Side-chain swaps in a minibinder against an Amycolatopsis CBS domain protein

The target was a CBS domain protein from Amycolatopsis.

Target sequence: MLVKDIAVNVPTVTVADPVAKAVRVMAVARLPGLIVVDNHGRPRIVLPGTQVLRLAVPGSYQEDPALARAVDEDHADRFWQELGDLTVGDCLPRQPVKPVTVPESATLLEAAALMARLHSPLLAVVVRDGTLSGAITLERLLTSLALAGFGD

Starting binder sequence: NELEDLLDFLMYEIDEFKEVADEIMEFLEKNGGSSDSKFFKEIFESVEEMIETLEEVLEKVFNS

This is the structural model for those sequences.
């Protein structure tokens, strides 16, 4: 069984999209991560969902003691407005990071090895020119392997 | 093997999502009742649904 046999269409975002939109897209689609694409539909980066969520949650600022402060209702309102202006691109590392991709012709075991090694709960499935054709989630891969008898 | 590694990763992801859910709940407890808390309530519910989905997968794999 190949990756293309179990790949699904998923919503994506671009670097220009607000972080709040990225969080909503991922949450509504129940995705464990998010694929950021360029203007040509090629994966730019695959973000683990917990990283995306932690960018939007004020508790993430507690890791920098100079930024940590008590949050009240008025402060939360202003914080969220400032977060609403933040784009996906603002949160990406400046140095290039290779997206976690797999070709359509990969086997499920190759995908599983890659997913576990890179600690990415989502793989971007690409065609020969690098264009996104679908995605493989951790839960779908595990379910497919179990049904194929690898987990029996 | 690859399946065991992937199951270990699934369990790790479940724990990570639970940590994020706890962070959101703590924020909501301190700031509940504001109009902006609606977004975080929606996010919390979606994270809880994700955790449930991942735990169902874990159960299916262990029981298959």
């Amino acid at each position: 069984m190949l990756v293309k046999d179990i790949a699904v269409n998923v919503p994506t975002v671009t670097v220009a999209d607000p972080v709040a939109k990225a969080v909503r897209v991922m949450a509504v689609a129940r995705l464990p991560g998010l694929i950021v694409v360029d203007n040509h539909g090629r994966p730019r980066i695959v973000l683990p969902g917990t990283q995306v969520l932690r960018l939007a949650v004020p508790g993430s600022y507690q890791e920098d003691p100079a930024l940590a402060r008590a949050v009240d209702e008025d402060h939360a309102d202003r914080f969220w407005q400032e977060l609403g202006d933040l784009t996906v691109g603002d949160c990406l590392p400046r140095q290039p990071v290779k997206p976690v991709t797999v070709p359509e012709s990969a086997t499920l075991l190759e995908a599983a090895a890659l997913m576990a090694r890179l600690h990415s709960p989502l793989l971007a499935v690409v065609v020969r020119d690098g264009t996104l054709s679908g995605a493989i989630t951790l839960e779908r891969l595990l379910t497919s392997l179990a049904l194929a008898g690898f987990g029996d | 093997n690859e399946l065991e590694d992937l199951l270990d990763f699934l369990m790790y992801e479940i724990d990570e999502f639970k940590e994020v859910a706890d962070e959101i709940m703590e924020f909501l407890e301190k700031n509940g009742g504001s109009s902006d808390s609606k977004f975080f309530k929606e996010i919390f519910e979606s994270v809880e649904e994700m955790i449930e989905t991942l735990e169902e997968v874990l159960e299916k794999v262990f029981n298959s």

All structures and effects on binding described here were predicted by computation, and none was measured.

In round 1, the binder swaps E2→A, F27→Y and F40→Y outperformed the starting sequence in silico. On the second helix, Y40 exchanged the phenylalanine's contact with target W80 for packing against target A56 and V57, and hydrogen-bonded to the A56 backbone. On the first helix, Y27 stayed against target P58, while A2 only grazed the surface. The new hydrogen bond plausibly contributed, and this variant became the working design.

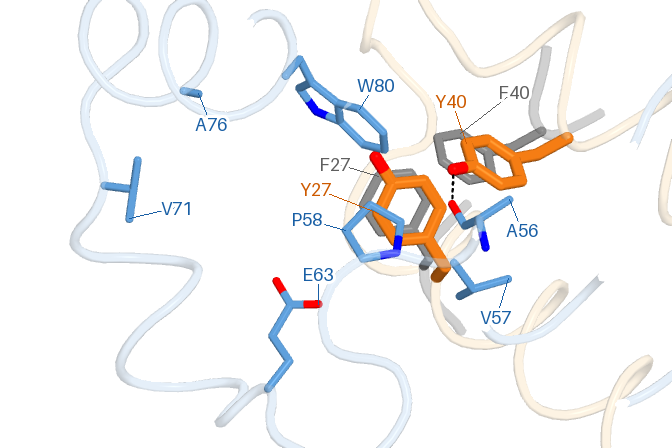
Binder swaps F40→Y and F27→Y are shown with old side chains in gray, new ones in orange, and target residues including A56, V57, P58 and W80 in blue. Only one of the repeated predictions is pictured each time, with dashes for its possible hydrogen bonds; the description keeps to bonds found in a majority of the models.

Round 2 combined L10→I, E16→D, D36→L and V57→W, and underperformed the working design by a wide margin. Binder L10 and V57 had both rested on target L142, and E16 had formed a salt bridge with target R54. The variant could not be placed reliably on the target, so no new contacts were available to explain the loss.

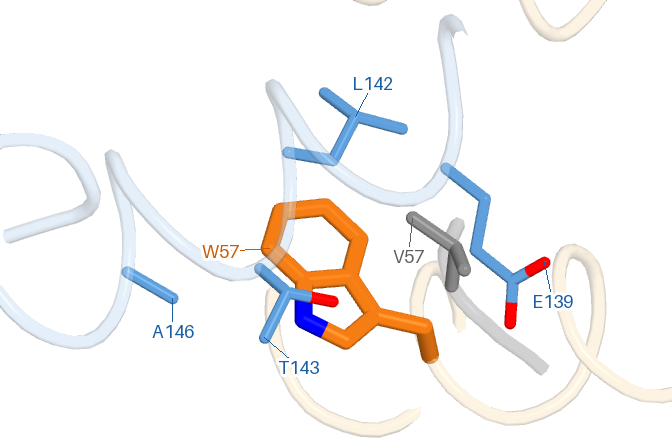
Binder swap V57→W is shown with target E139, L142, T143 and A146.

Round 3 paired F9→Y with F39→D and also underperformed heavily. Y9 kept the phenylalanine's contacts and added a hydrogen bond to the backbone of target H119. D39 gave up packing on target V23 and R24 for a salt bridge to R24 and contacts with target W80. A charge on this largely hydrophobic patch seemed the likelier cost, although neither swap was tested alone.

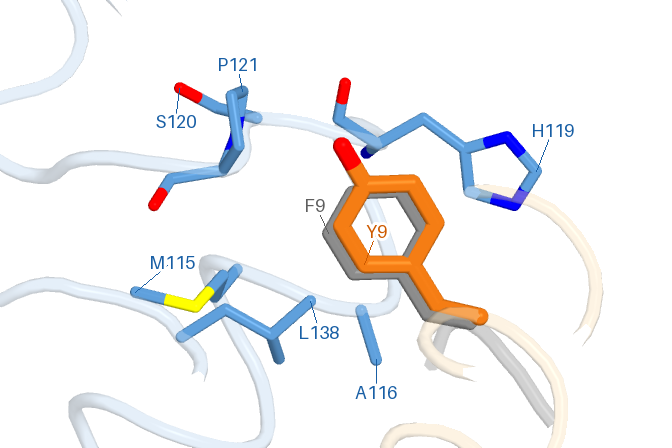
Binder swap F9→Y is shown among target M115, H119, S120, P121 and L138.

With N31→F, S34→R, S35→K and V57→T, round 4 outperformed the working design in silico. Binder positions 31 and 34 had lacked stable contacts. Now F31 lay across target V71, D72, E73 and A76, and R34, in the loop between the helices, paired with target D77. K35 remained free, and T57 kept target E139 but left L142. The wider interface probably helped, and all four swaps were carried forward.

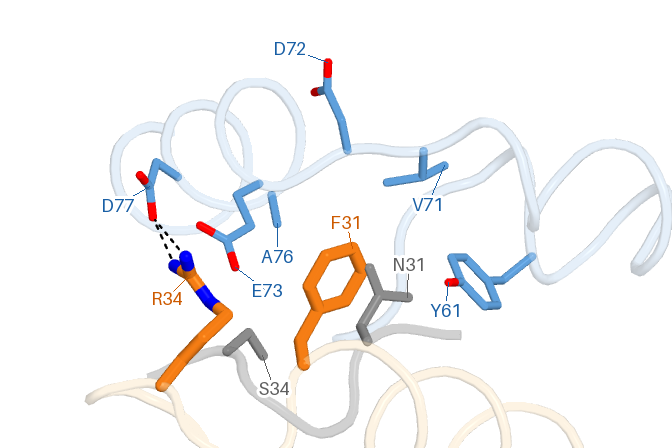
Binder swaps N31→F and S34→R appear beside target Y61, V71, D72, E73, A76 and D77.

Round 5 introduced L3→N, L6→I, E19→Q and I43→W, and the variant underperformed severely. Previously, binder L6 had sat in a hydrophobic patch including target M115, L138 and L142, E19 had paired with target R54, and I43 had touched target V23. No dependable model of the new complex emerged, leaving the cause unresolved.

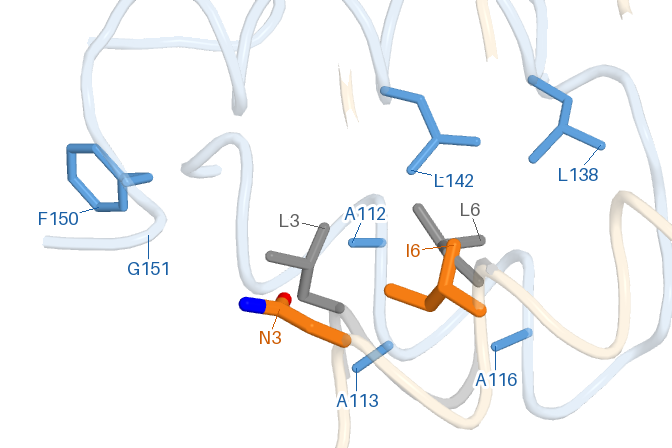
Binder swaps L6→I and L3→N are overlaid on the earlier design's pose, near target A112, A116, L138, L142 and F150.

The round 6 swaps, F9→R, E13→Y, K30→I and R34→G, underperformed by a large margin. R9 hydrogen-bonded to target H119 but lost the ring's packing on target S120, P121 and L138. I30 could not reproduce the lysine's hydrogen bonds to the target backbone, and G34 removed the salt bridge to target D77. These losses apparently outweighed a new bond from Y13 to the backbone of target P32.

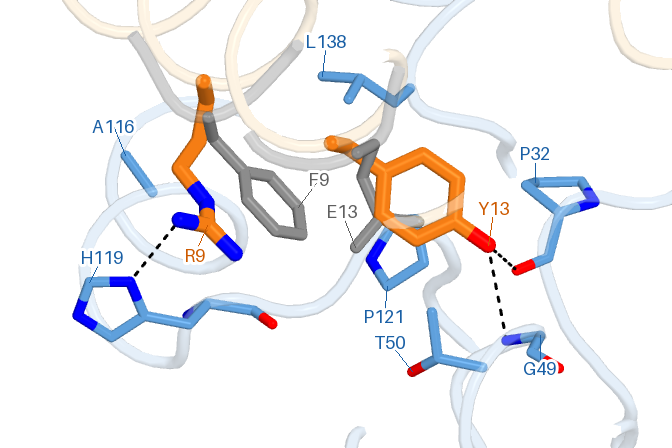
Binder swaps F9→R and E13→Y are drawn with target P32, A116, H119, P121 and L138.

In round 7, R34→L, D36→H and Y40→F underperformed the working design. L34 touched target E73 and A76 but had no charge to pair with target D77, and F40 lacked the hydroxyl to bond to the backbone of target A56. H36 remained on target W80. Extra nonpolar packing seemed a poor substitute for the lost polar links.

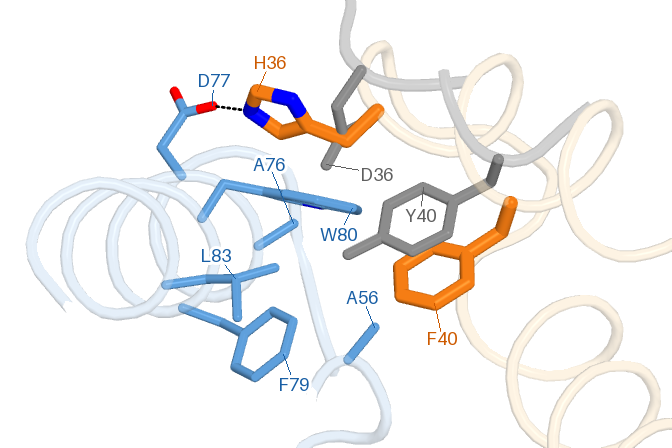
Binder swaps Y40→F and D36→H are shown with target A56, D77, F79 and W80.

Round 8 tested E16→I, E23→R and S46→T, which together greatly underperformed in silico. Binder E16, E19 and E23 had all formed salt bridges with target R54, and all were lost, even that of the unchanged E19. R23 found no lasting partner, and T46 lost the serine's bond to the backbone of target A27. Making an acidic face more positive opposite an arginine was probably unfavorable.

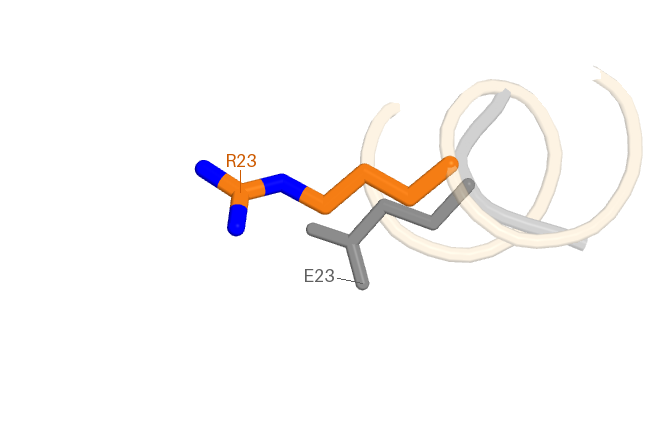
Binder swap E23→R is shown with the old binder overlaid on the new pose and no target residue near enough to draw.

Round 9 brought E23→M, D36→G and T53→S, and outperformed the working design. M23 replaced the glutamate's salt bridge with packing against target R54 and S60, suggesting that this position did not require an acid. Binder S53 and T57 both gained hydrogen bonds to target E139, and binder K35 settled on target W80, which G36 only brushed. The three swaps were kept, their separate contributions unknown.

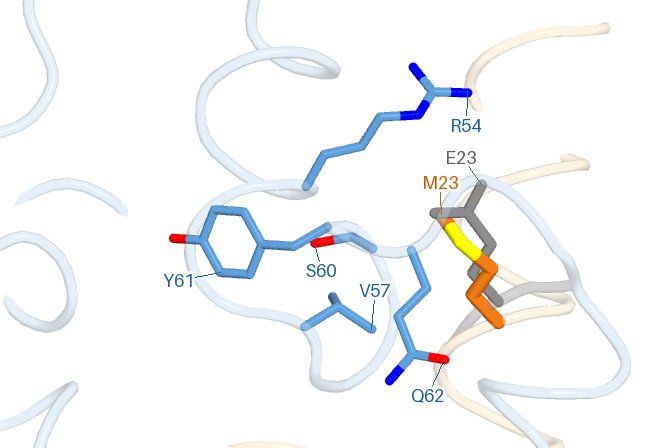
Binder swap E23→M appears with target R54, S60, Y61 and Q62.

L6→F, S46→Y and T57→R, in round 10, performed about level with the working design. F6 occupied much the same patch as the leucine, Y46 reached target M26, R30 and L53, and R57 formed a salt bridge with target E139. Binder L7, V47 and M50 each lost some packing, which may have offset these gains. The swaps were not adopted.

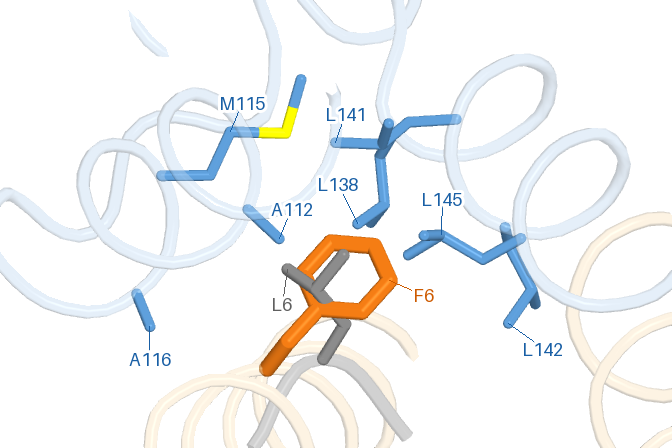
Binder swap L6→F is shown among target A112, M115, L138, L141, L142 and L145.

Round 11 made I43→V, S46→I and V47→E, and underperformed sharply. The three positions still touched target V23, A27 and L53, respectively, so the contacts did not explain the result. One possibility was the cost of holding the charged E47 against a leucine.

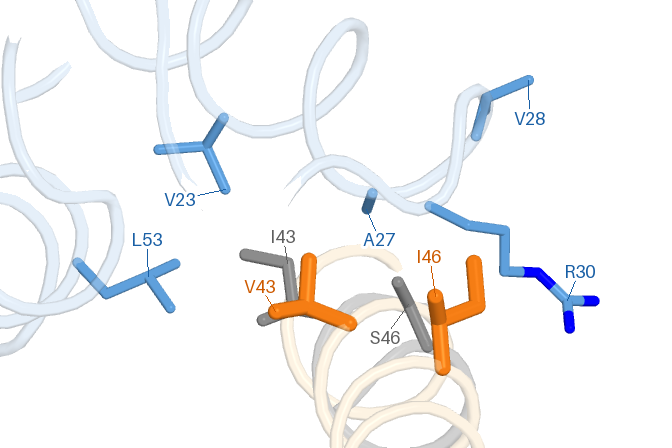
Binder swaps I43→V and S46→I are drawn beside target V23, A27, R30 and L53.

In round 12, a variant carrying D5→V, K30→V, K35→Q and S46→W underperformed in silico. W46 extended beyond target A27 to M26 and L53, while binder F17 and V47 lost their contacts with that leucine, perhaps displaced by the large ring. Q35 largely withdrew from target W80, and the salt bridge from binder R34 to target D77 disappeared.

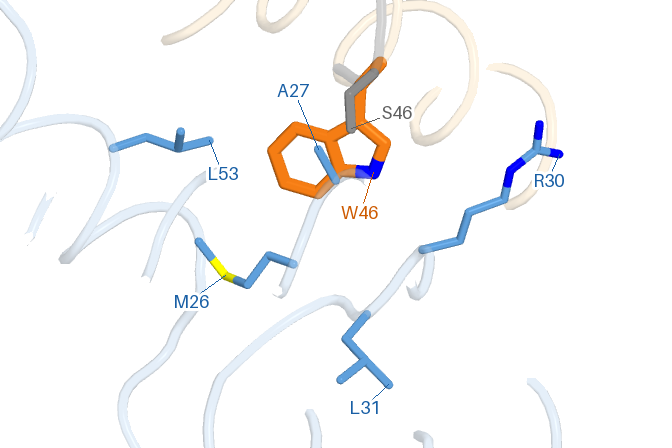
Binder swap S46→W is shown with target M26, A27, R30, L31 and L53.

Round 13, comprising L6→S, F31→L and K35→R, roughly matched the working design. S6 shed most of the leucine's packing but hydrogen-bonded to the backbone of target A112. L31 only skimmed target A76, R35 stayed on target W80, and binder F17 gained target P32 and G49. The bulky side chains at 6 and 31 thus seemed less essential than their contacts implied. The working design was left unchanged.

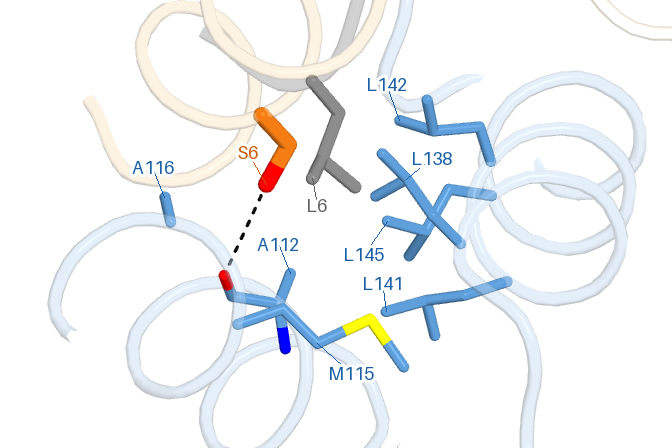
Binder swap L6→S appears among target A112, M115, A116, L138 and L142.

The two swaps of round 14, L10→A and S46→A, outperformed the working design in silico. A10 kept target L138 but released L142, and A46 added target R30 to its contact with A27. Binder A2, L3 and F9 gained packing on target A113, L145 and A116, respectively. Alanine's small size and strong helix preference may have helped the helices seat, and both swaps were retained.

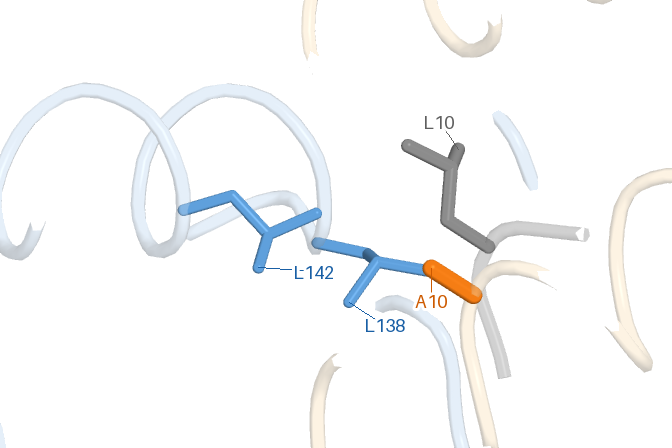
Binder swap L10→A is shown with target L138 and L142.

Round 15 applied L3→Q, E26→I and E49→D, with little change in predicted performance. Q3 still lay on target L145 and F150, I26 stayed on target Y61, and D49 preserved the salt bridge with target R30. These positions appeared tolerant, but the swaps were not carried forward.

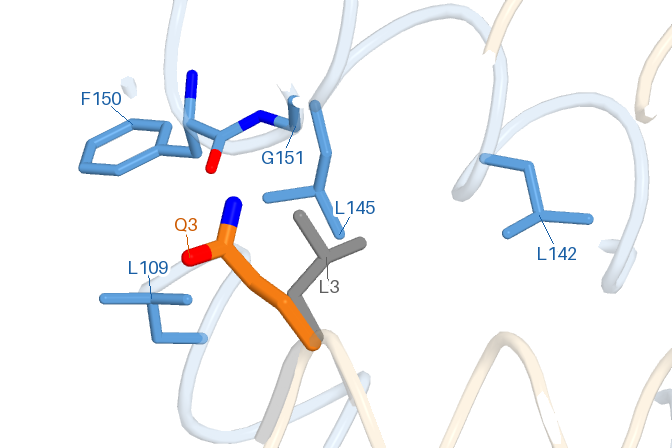
Binder swap L3→Q is drawn near target L109, L142, L145 and F150.

In round 16, F9→R, E42→D and S53→F strongly underperformed the working design. R9 retained target H119 and L138 but lost M115, A116, S120 and P121. The shorter D42 no longer reached target R24, and F53 exchanged a hydrogen bond to target E139 for packing. Any of these losses could have contributed.

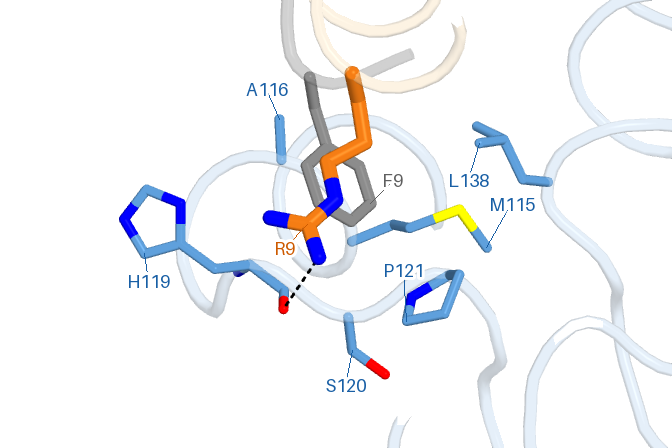
Binder swap F9→R is shown among target M115, A116, H119, S120, P121 and L138.

Round 17 combined Y12→V, Y40→I, V47→I and M50→R, and underperformed by a wide margin. M50 had packed on target R30, L31 and P32, whereas R50 kept only P32 and paired with target E139. V12 lost target H119, and I40 lost the bond to the backbone of target A56. The new salt bridge and closer packing of I47 on target L53 apparently could not compensate.

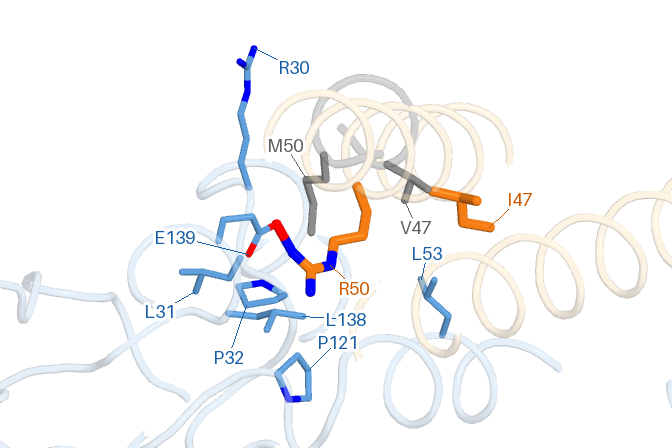
Binder swaps M50→R and V47→I appear with target R30, L31, P32, L53 and E139.

With F9→S, V20→T and A46→E, round 18 underperformed heavily in silico. S9 hydrogen-bonded to target H119 but kept only target A116 from the ring's packing partners. T20 added a hydrogen bond to target R54, and E46 a salt bridge to target R30. The added polar contacts seemingly did not repay the lost aromatic packing.

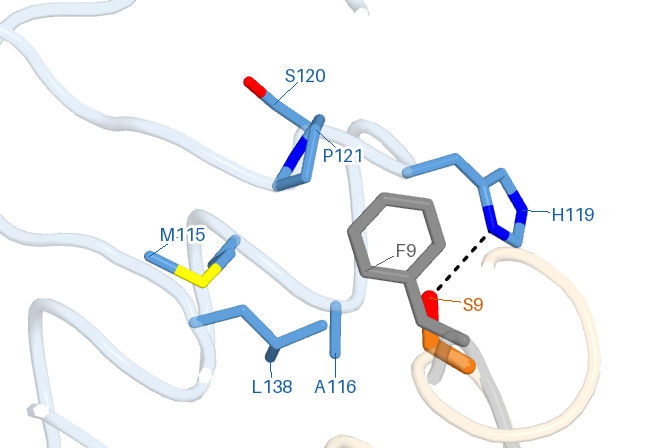
Binder swap F9→S is drawn with target M115, A116, H119, P121 and L138.

The best design overall came from round 14 and far outperformed the starting sequence in silico. It carried E2→A, L10→A, E23→M, F27→Y, N31→F, S34→R, S35→K, D36→G, F40→Y, S46→A, T53→S and V57→T.

Final binder sequence: NALEDLLDFAMYEIDEFKEVADMIMEYLEKFGGRKGSKFYKEIFEAVEEMIESLEETLEKVFNS

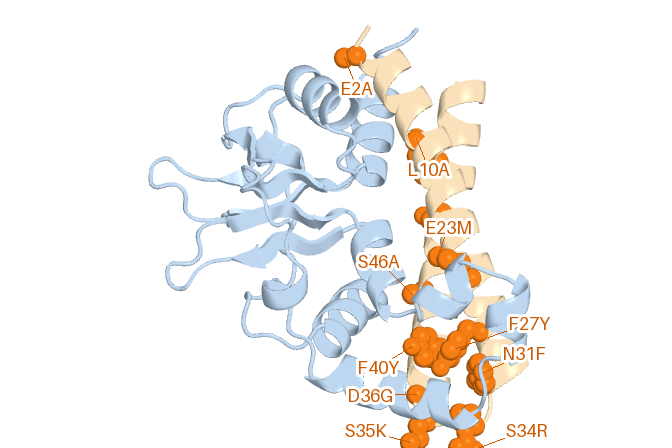
The whole final complex is shown with the target in pale blue, the binder in pale orange, and side chains that differ from the start as orange spheres.

Because swaps always came in groups, the preferences of single positions remained inferences. The predictions favored a hydrophobic binder face built on F9 against target M115, H119, P121 and L138, F17 and V20 against target T50 and L53, F39 between target V23 and W80, and M50 against target L31 and P32. Alanine suited binder positions 10 and 46, and methionine suited 23, while positions 3, 6, 26 and 31 tolerated some variation.

Around that face, the predictions favored polar side chains matched to the target: E16 and E19 opposite target R54, E42 opposite target R24, an acid at 49 opposite target R30, and R34 beside target E73 and D77. They also favored hydroxyl groups, with Y40 bonding to the backbone of target A56, and S53 and T57 to target E139. The changes to avoid, judging from the variants predicted to be poorer, were replacing F9, putting charge at binder positions 39, 47 or 50, bringing a positive charge toward target R54, and giving up the polar links of R34 or Y40.